The target was a bacterial DNA-directed DNA polymerase, possibly a single domain of it.

Here is the target's sequence: MVYLIHGDNLLESFESLKNTTAGKDCTVFGGKNFNGADFKMAAKSLSLFGEAPCLVVKDFLKDKPDSKIVKDILDFLETNHLVYNLIIFYESHKVDLKAPLFQWILKNGKILFFPQPNKPQLKKWILERLQAENFSIENEALEMLAEGYKNDLWGLKNELQKLVLYRLDEKKINQDDLDRLSFPNEEKSIFELGDALGYRNAQRSLKVLAGLVDRGVSLGYITLMVARQLRLLIMTKILGLEGKKIVEIQKRLGLPPFVVQRLYQEAGSFSLDELKSAFSTLILNDAAIKKGKRLPRLSLDLWVDQLCFRSSGRG

And here is the starting minibinder: MKKKLSELTKEERGDFLVKVLVKNFGLSEEEAKKMAKAKSDESAESMLLRMGFTPSEIEKEYEEYEK

Modelled complex:
Amino acid sequence: MVYLIHGDNLLESFESLKNTTAGKDCTVFGGKNFNGADFKMAAKSLSLFGEAPCLVVKDFLKDKPDSKIVKDILDFLETNHLVYNLIIFYESHKVDLKAPLFQWILKNGKILFFPQPNKPQLKKWILERLQAENFSIENEALEMLAEGYKNDLWGLKNELQKLVLYRLDEKKINQDDLDRLSFPNEEKSIFELGDALGYRNAQRSLKVLAGLVDRGVSLGYITLMVARQLRLLIMTKILGLEGKKIVEIQKRLGLPPFVVQRLYQEAGSFSLDELKSAFSTLILNDAAIKKGKRLPRLSLDLWVDQLCFRSSGRG
Amino acid sequence: MKKKLSELTKEERGDFLVKVLVKNFGLSEEEAKKMAKAKSDESAESMLLRMGFTPSEIEKEYEEYEK
Repeated sequence: MVYLIHGDNLLESFESLKNTTAGKDCTVFGGKNFNGADFKMAAKSLSLFGEAPCLVVKDFLKDKPDSKIVKDILDFLETNHLVYNLIIFYESHKVDLKAPLFQWILKNGKILFFPQPNKPQLKKWILERLQAENFSIENEALEMLAEGYKNDLWGLKNELQKLVLYRLDEKKINQDDLDRLSFPNEEKSIFELGDALGYRNAQRSLKVLAGLVDRGVSLGYITLMVARQLRLLIMTKILGLEGKKIVEIQKRLGLPPFVVQRLYQEAGSFSLDELKSAFSTLILNDAAIKKGKRLPRLSLDLWVDQLCFRSSGRG
Repeated sequence: MKKKLSELTKEERGDFLVKVLVKNFGLSEEEAKKMAKAKSDESAESMLLRMGFTPSEIEKEYEEYEK
């Protein structure tokens, strides 16, 4: 079966690719450095278990290949009748309907088209995601999200995740939340805070924290992101103490290799008991702040200082 | 699926929270009980969200708990 997945809605195209390839080991080919001989060899091969190949060709048409290369691939597909193979042409753009590959797949395969949503469709998409999590949104905030992210559904997905975390108690997103959370710089600053904490650098940690607060990032959001970082450090530490290697930790946490390597290195600076104590204190401080029993900024500053000051127990 | 997370009794919510805390944070059962008790006026979903879990992660944890 041959598929074409194309269009400018890269999020839906990716979700469609994931669904189509679910439970299969796929070989991926790049468009610009595409090697037709390697593709044909892979398409005719069987796995060790006799399974038909799964092949994904990224951006083959987007890179405007020589017409001879396109014809060669079409002749191969027509001649070899690869009915049991799964072959996916995954294009990160709208493919021209007149393209020979498009016309061949229209006749002999399946075409999946994912256009960029218009503004009403984007608003519906936002509302459906928020309703699934029992969240509401003010109409002005909805308008701002749809307008600001109309060409960036990946960015919108990430922004909605942050807003949900920020407003867990209220389960309602307003315009002011967007004004405070519209920030590539804040993502970097929270990673910087996690890094400074991992190296036990109290001065740098407090400086990064002060910068976040001065830019209007809520203390509640900072606390949630620190709690998430601590959870990941603790899980990484536990798995590391069990003798698991970085690759296995990646699989269990569902995180990119670079992130796990960073977590593993940072977790080495703390004992498991230190991390558990820091997490418990952070969560109990958050509960006390919510009840009005502690000052939010002072509590977080003291927590940072206490975590960084500890000089023993590594291991 | 037998019950929704919102339909759990107070004791069932406490048990669920303790199991999630032990699994994800390596806390002793006693430490996890203390933490769950300190937030007993909060729903299990709200507490886990404040601990940095996403709604999707909470759903997955609850599905495991029901098994």

Every structure and every change in binding that follows was predicted by computation, and none was observed in an experiment.

## Candidate 1: Ala38 and Arg50

Let's begin with isoleucine in place of the binder's Ala38 and histidine in place of its Arg50. Together they were predicted to be harmless, with no real gain. Ile38 rested against the target's Leu284, which alanine had only grazed, while His50 gave up arginine's salt bridges to target Asp169 and Asp286. Perhaps gain and loss cancelled, or perhaps neither mattered much. The starting design remained the parent sequence.

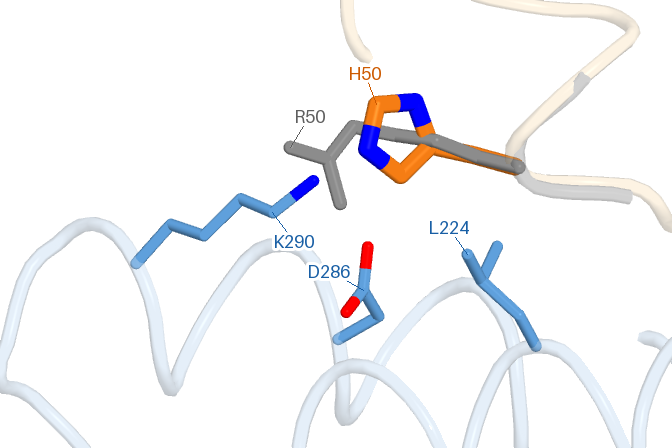
Histidine (orange) in place of binder Arg50 (gray), with the old binder overlaid on the new pose and target Leu224, Asp286 and Lys290 in blue. Only one of the repeated predictions is pictured each time, with dashes for its possible hydrogen bonds; the discussion ignores those that don't recur across predictions.

## Candidate 2: Met35 and Asp41

A binder with arginine in place of Met35 and phenylalanine in place of Asp41 was predicted to bind more weakly. Met35 had lain against the target's Phe279, Ser280 and Ile283, whereas Asp41 had only brushed target Lys291. This candidate could not be placed reliably, so its contacts were unknown. A charge may have suited that largely greasy patch poorly, but neither substitution was tested alone.

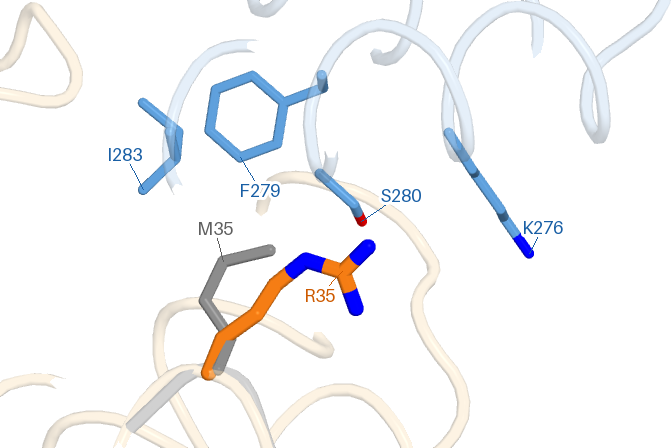
Arginine in place of binder Met35, overlaid on the earlier pose, with target Lys276, Phe279, Ser280 and Ile283.

## Candidate 3: Leu27

Phenylalanine in place of the binder's Leu27 was predicted to strengthen binding greatly. From its loop, leucine had reached only the target's Lys276. The ring kept that contact and extended to target Phe279 and Ser280, while binder Met35 ceded its contact with Phe279. A broad aromatic face probably covered this stretch of helix better than leucine could. This candidate became the parent sequence.

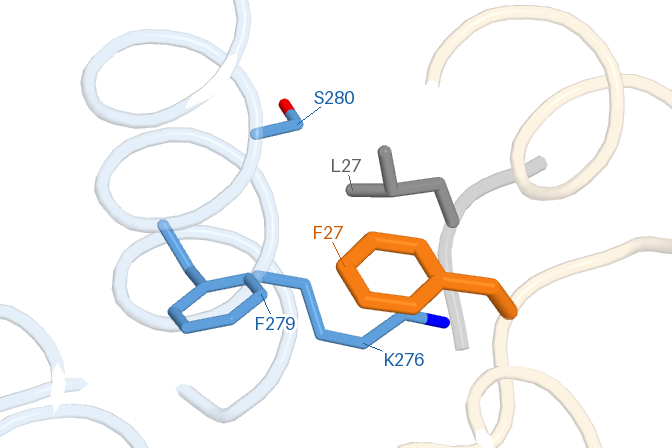
Phenylalanine in place of binder Leu27, with target Lys276, Phe279 and Ser280.

## Candidate 4: Ser40 and Met51

Next came alanine in place of the binder's Ser40 and leucine in place of its Met51, a pair predicted to be harmful. Loop position 40 had no lasting contact either way, and Leu51, in the third helix, met target Phe279 and Ile283 as methionine had. Binder Leu49 did lose touch with target Leu165, but the contacts offered no clear explanation.

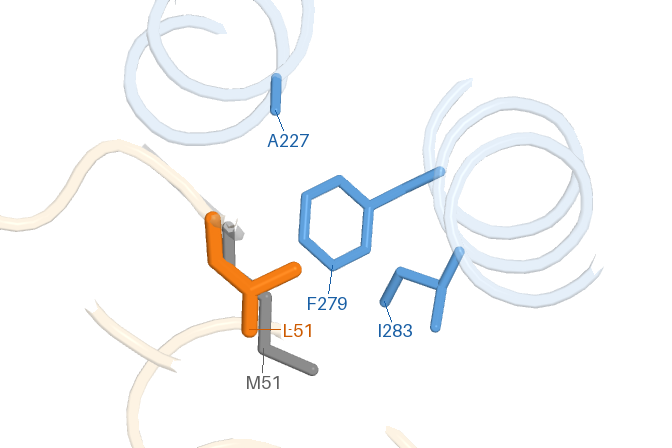
Leucine in place of binder Met51, with target Ala227, Phe279 and Ile283.

## Candidate 5: Arg50 and Gly52

Threonine in place of both Arg50 and Gly52 of the binder was predicted to weaken binding. Position 50 lost its salt bridge to target Asp286. Gly52 had made a backbone hydrogen bond to target Arg228; Thr52 bonded instead to target Arg231 and leaned on Ala227, and the whole binder shifted. Glycine allows backbone shapes that branched threonine resists, which may have mattered in this loop.

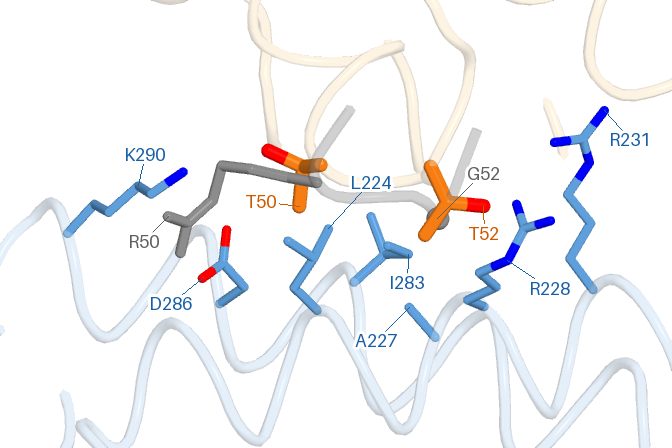
Threonines in place of binder Arg50 and Gly52, with target residues including Ala227, Arg228, Arg231 and Asp286.

## Candidate 6: Phe25 and Gly52

With leucine in place of the binder's Phe25 and aspartate in place of its Gly52, binding was predicted to weaken sharply. Leu25, in the first helix, retained the ring's target partners, Arg231, Ile234 and Phe279, and Asp52 even formed a salt bridge to target Arg228. But the binder moved, separating its Phe27 from target Ser280 and its Glu42 from target Lys290. Notice that a new salt bridge apparently could not pay for a disturbed fit.

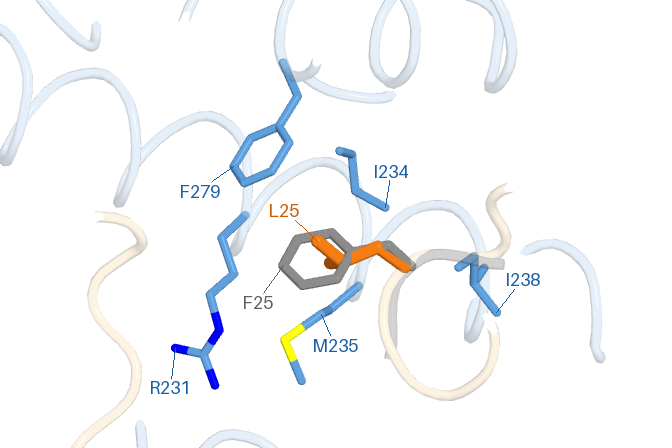
Leucine in place of binder Phe25, with target Arg231, Ile234, Met235, Ile238 and Phe279.

## Candidate 7: Lys2

Histidine in place of the binder's Lys2 was predicted to make little difference. Neither residue, out near the start of the chain, held on to the target. Binder Met35 slipped off target Ile283 at no evident cost, and the parent sequence stood.

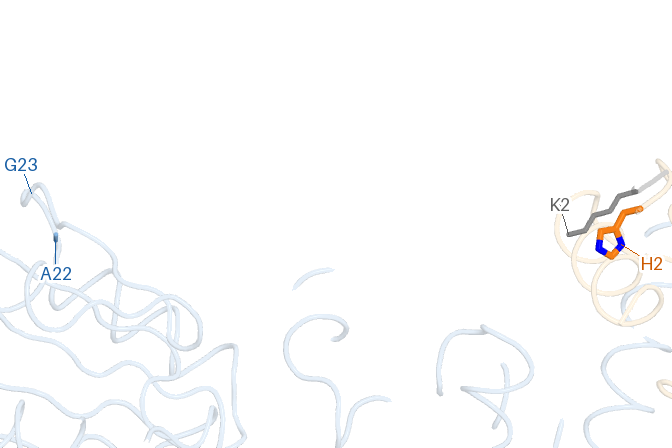
Histidine in place of binder Lys2, with target Ala22 and Gly23.

## Candidate 8: Met35 and Ser43

What about alanine in place of both Met35 and Ser43 of the binder? That was predicted to be very harmful, and no dependable pose emerged. In the parent sequence, Met35 had reached from the second helix to target Ser280, Ile283 and Leu284, while Ser43 had no stable partner. Losing the long hydrophobic side chain seemed the likelier cause, in line with candidate 2, though both involved a second substitution.

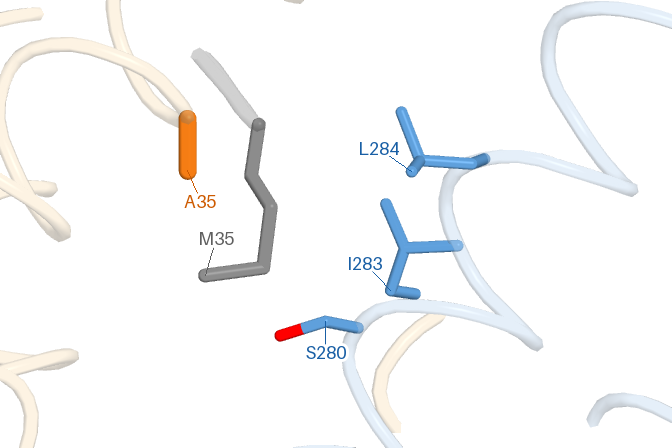
Alanine in place of binder Met35, with target Ser280, Ile283 and Leu284.

## Candidate 9: Asn24 and Ser46

Here the binder carried methionine in place of both Asn24 and Ser46, and the prediction was weaker binding. Met24 settled against target Met235, which asparagine had only skimmed, and Met46, like serine, found no regular partner. The contacts did not explain the loss, although leaving a greasy side chain exposed might have contributed.

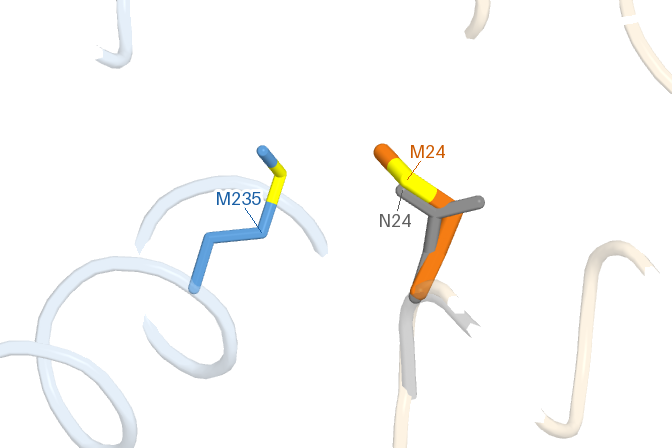
Methionine in place of binder Asn24, with target Met235.

## Candidate 10: Lys2

Serine in place of the binder's Lys2 was predicted to be harmless, and was not kept. Serine engaged the target no more than lysine had, and a lost contact between binder Leu49 and target Leu165 carried no apparent penalty. As with histidine, position 2 seemed to lie outside the working interface.

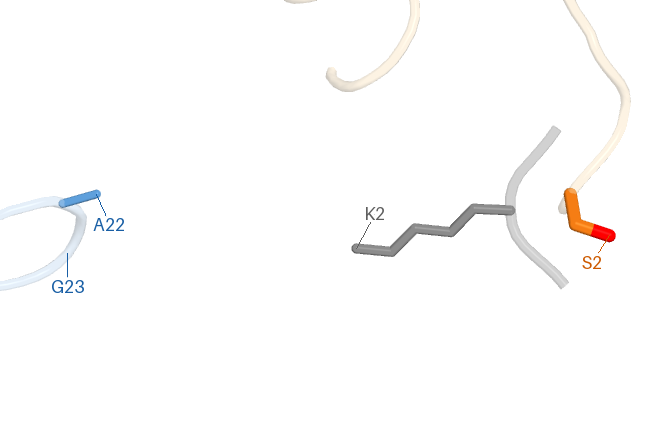
Serine in place of binder Lys2, with target Ala22 and Gly23.

## Candidate 11: Asn24 and Lys39

Aspartate in place of the binder's Asn24, together with tyrosine in place of its Lys39, was predicted to be helpful. Position 24 stayed at the fringe of target Met235 and Ile238. Lys39, in the second helix, had touched target Ile283 and formed a salt bridge with Asp286. Tyrosine lay across the target's Ile283 and Ala287 and hydrogen-bonded to both Asp286 and the Ile283 backbone. A ring with a polar tip plausibly suited this mixed surface, though its effect was not isolated. Both substitutions entered the parent sequence.

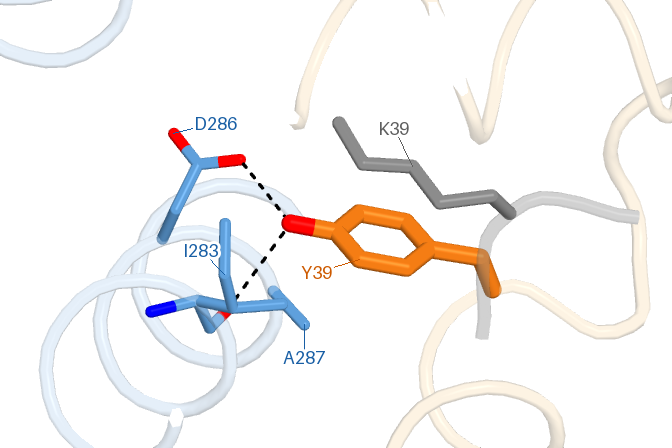
Tyrosine in place of binder Lys39, with target Ile283, Asp286 and Ala287.

## Candidate 12: Asp24 and Lys34

Now take glutamate in place of the binder's Asp24 and leucine in place of its Lys34. These were predicted to weaken binding. Glu24 remained peripheral, and Leu34 scarcely reached target Leu284, where lysine had rested. Binder Leu49 and Pro55 also came away from target Leu168 and Glu133, respectively. Remember that lysine has a long hydrocarbon stem, so the shorter leucine may have lacked the reach.

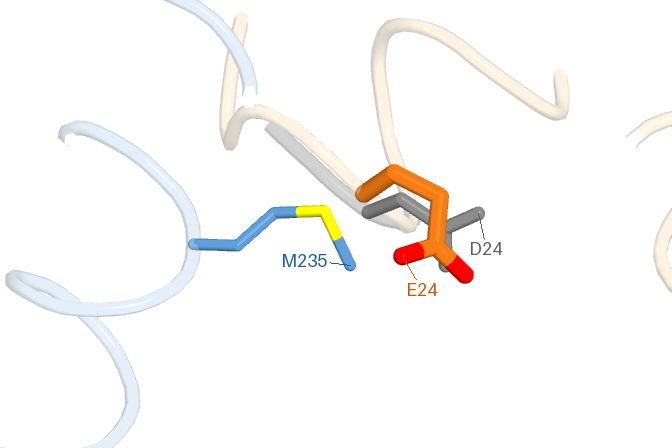
Glutamate in place of binder Asp24, with target Met235.

## Candidate 13: Ser43

On its own, threonine in place of the binder's Ser43 was predicted to leave binding about the same. Neither small hydroxyl side chain made a persistent contact from this loop, and binder Pro55 left target Glu133. The parent sequence kept its serine.

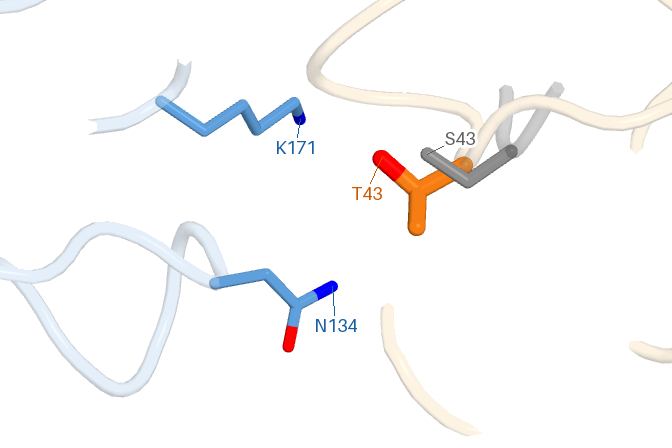
Threonine in place of binder Ser43, with target Asn134 and Lys171.

## Candidate 14: Phe25 and Arg50

Leucine in place of the binder's Phe25 and alanine in place of its Arg50 were predicted to be harmless, leaving the parent sequence unchanged. Leu25 held target Arg231, Ile234 and Phe279 and added Met235, while Ala50 surrendered the salt bridges to target Asp169 and Asp286. Think back to candidates 5 and 6: tolerance here pointed to the replacement of Gly52 as their likely problem, although the parent sequence had since changed.

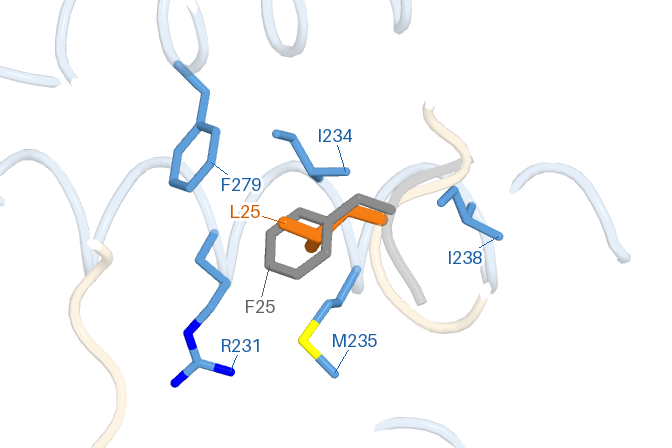
Leucine in place of binder Phe25, with target Arg231, Ile234, Met235, Ile238 and Phe279.

## Candidate 15: Ser43 and Met51

Threonine in place of the binder's Ser43, combined with leucine in place of its Met51, was predicted to strengthen binding. Leu51 kept methionine's contacts with target Phe279 and Ile283, and position 43, previously unengaged, now hydrogen-bonded to target Glu133. Binder Ser46 gained a hydrogen bond to target Lys171, and binder Leu49 regained target Leu165. Threonine alone had been neutral, and leucine with Ala40 harmful, so leucine's benefit seemed to depend on context, perhaps through how the third helix settled. Both substitutions were kept.

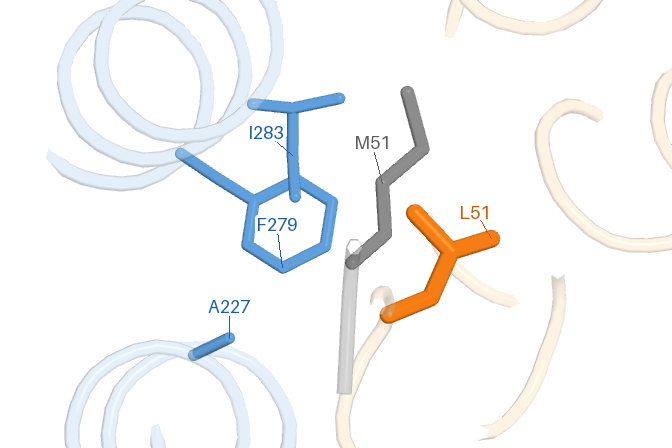
Leucine in place of binder Met51, with target Ala227, Phe279 and Ile283.

## The design and its lessons

Candidate 15 was the best overall, predicted to bind far more strongly than the starting design. It carried Asp24, Phe27, Tyr39, Thr43 and Leu51.

Here is its sequence: MKKKLSELTKEERGDFLVKVLVKDFGFSEEEAKKMAKAYSDETAESMLLRLGFTPSEIEKEYEEYEK

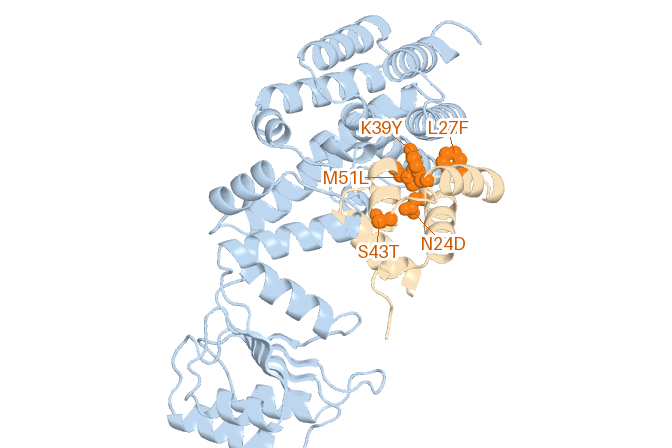
The whole final complex, with the target pale blue, the binder pale orange and side chains that differ from the start as orange spheres.

So what did this target want? The predictions favored hydrophobic coverage of the target helix from Lys276 to Ala287. On the binder, that meant an aromatic ring at 27, the clearest single gain, along with methionine at 35, tyrosine at 39 and leucine at 51 when paired with threonine at 43. Phenylalanine or leucine could serve at 25. Around that core, they favored keeping glycine at 52 and probably lysine at 34, though this evidence came from paired substitutions.

Binder position 2 was indifferent to the substitutions tried, and Arg50 appeared replaceable despite its salt bridges. The predictions argued against charging or shortening position 35, putting a side chain on 52, or adding methionines at 24 and 46 together.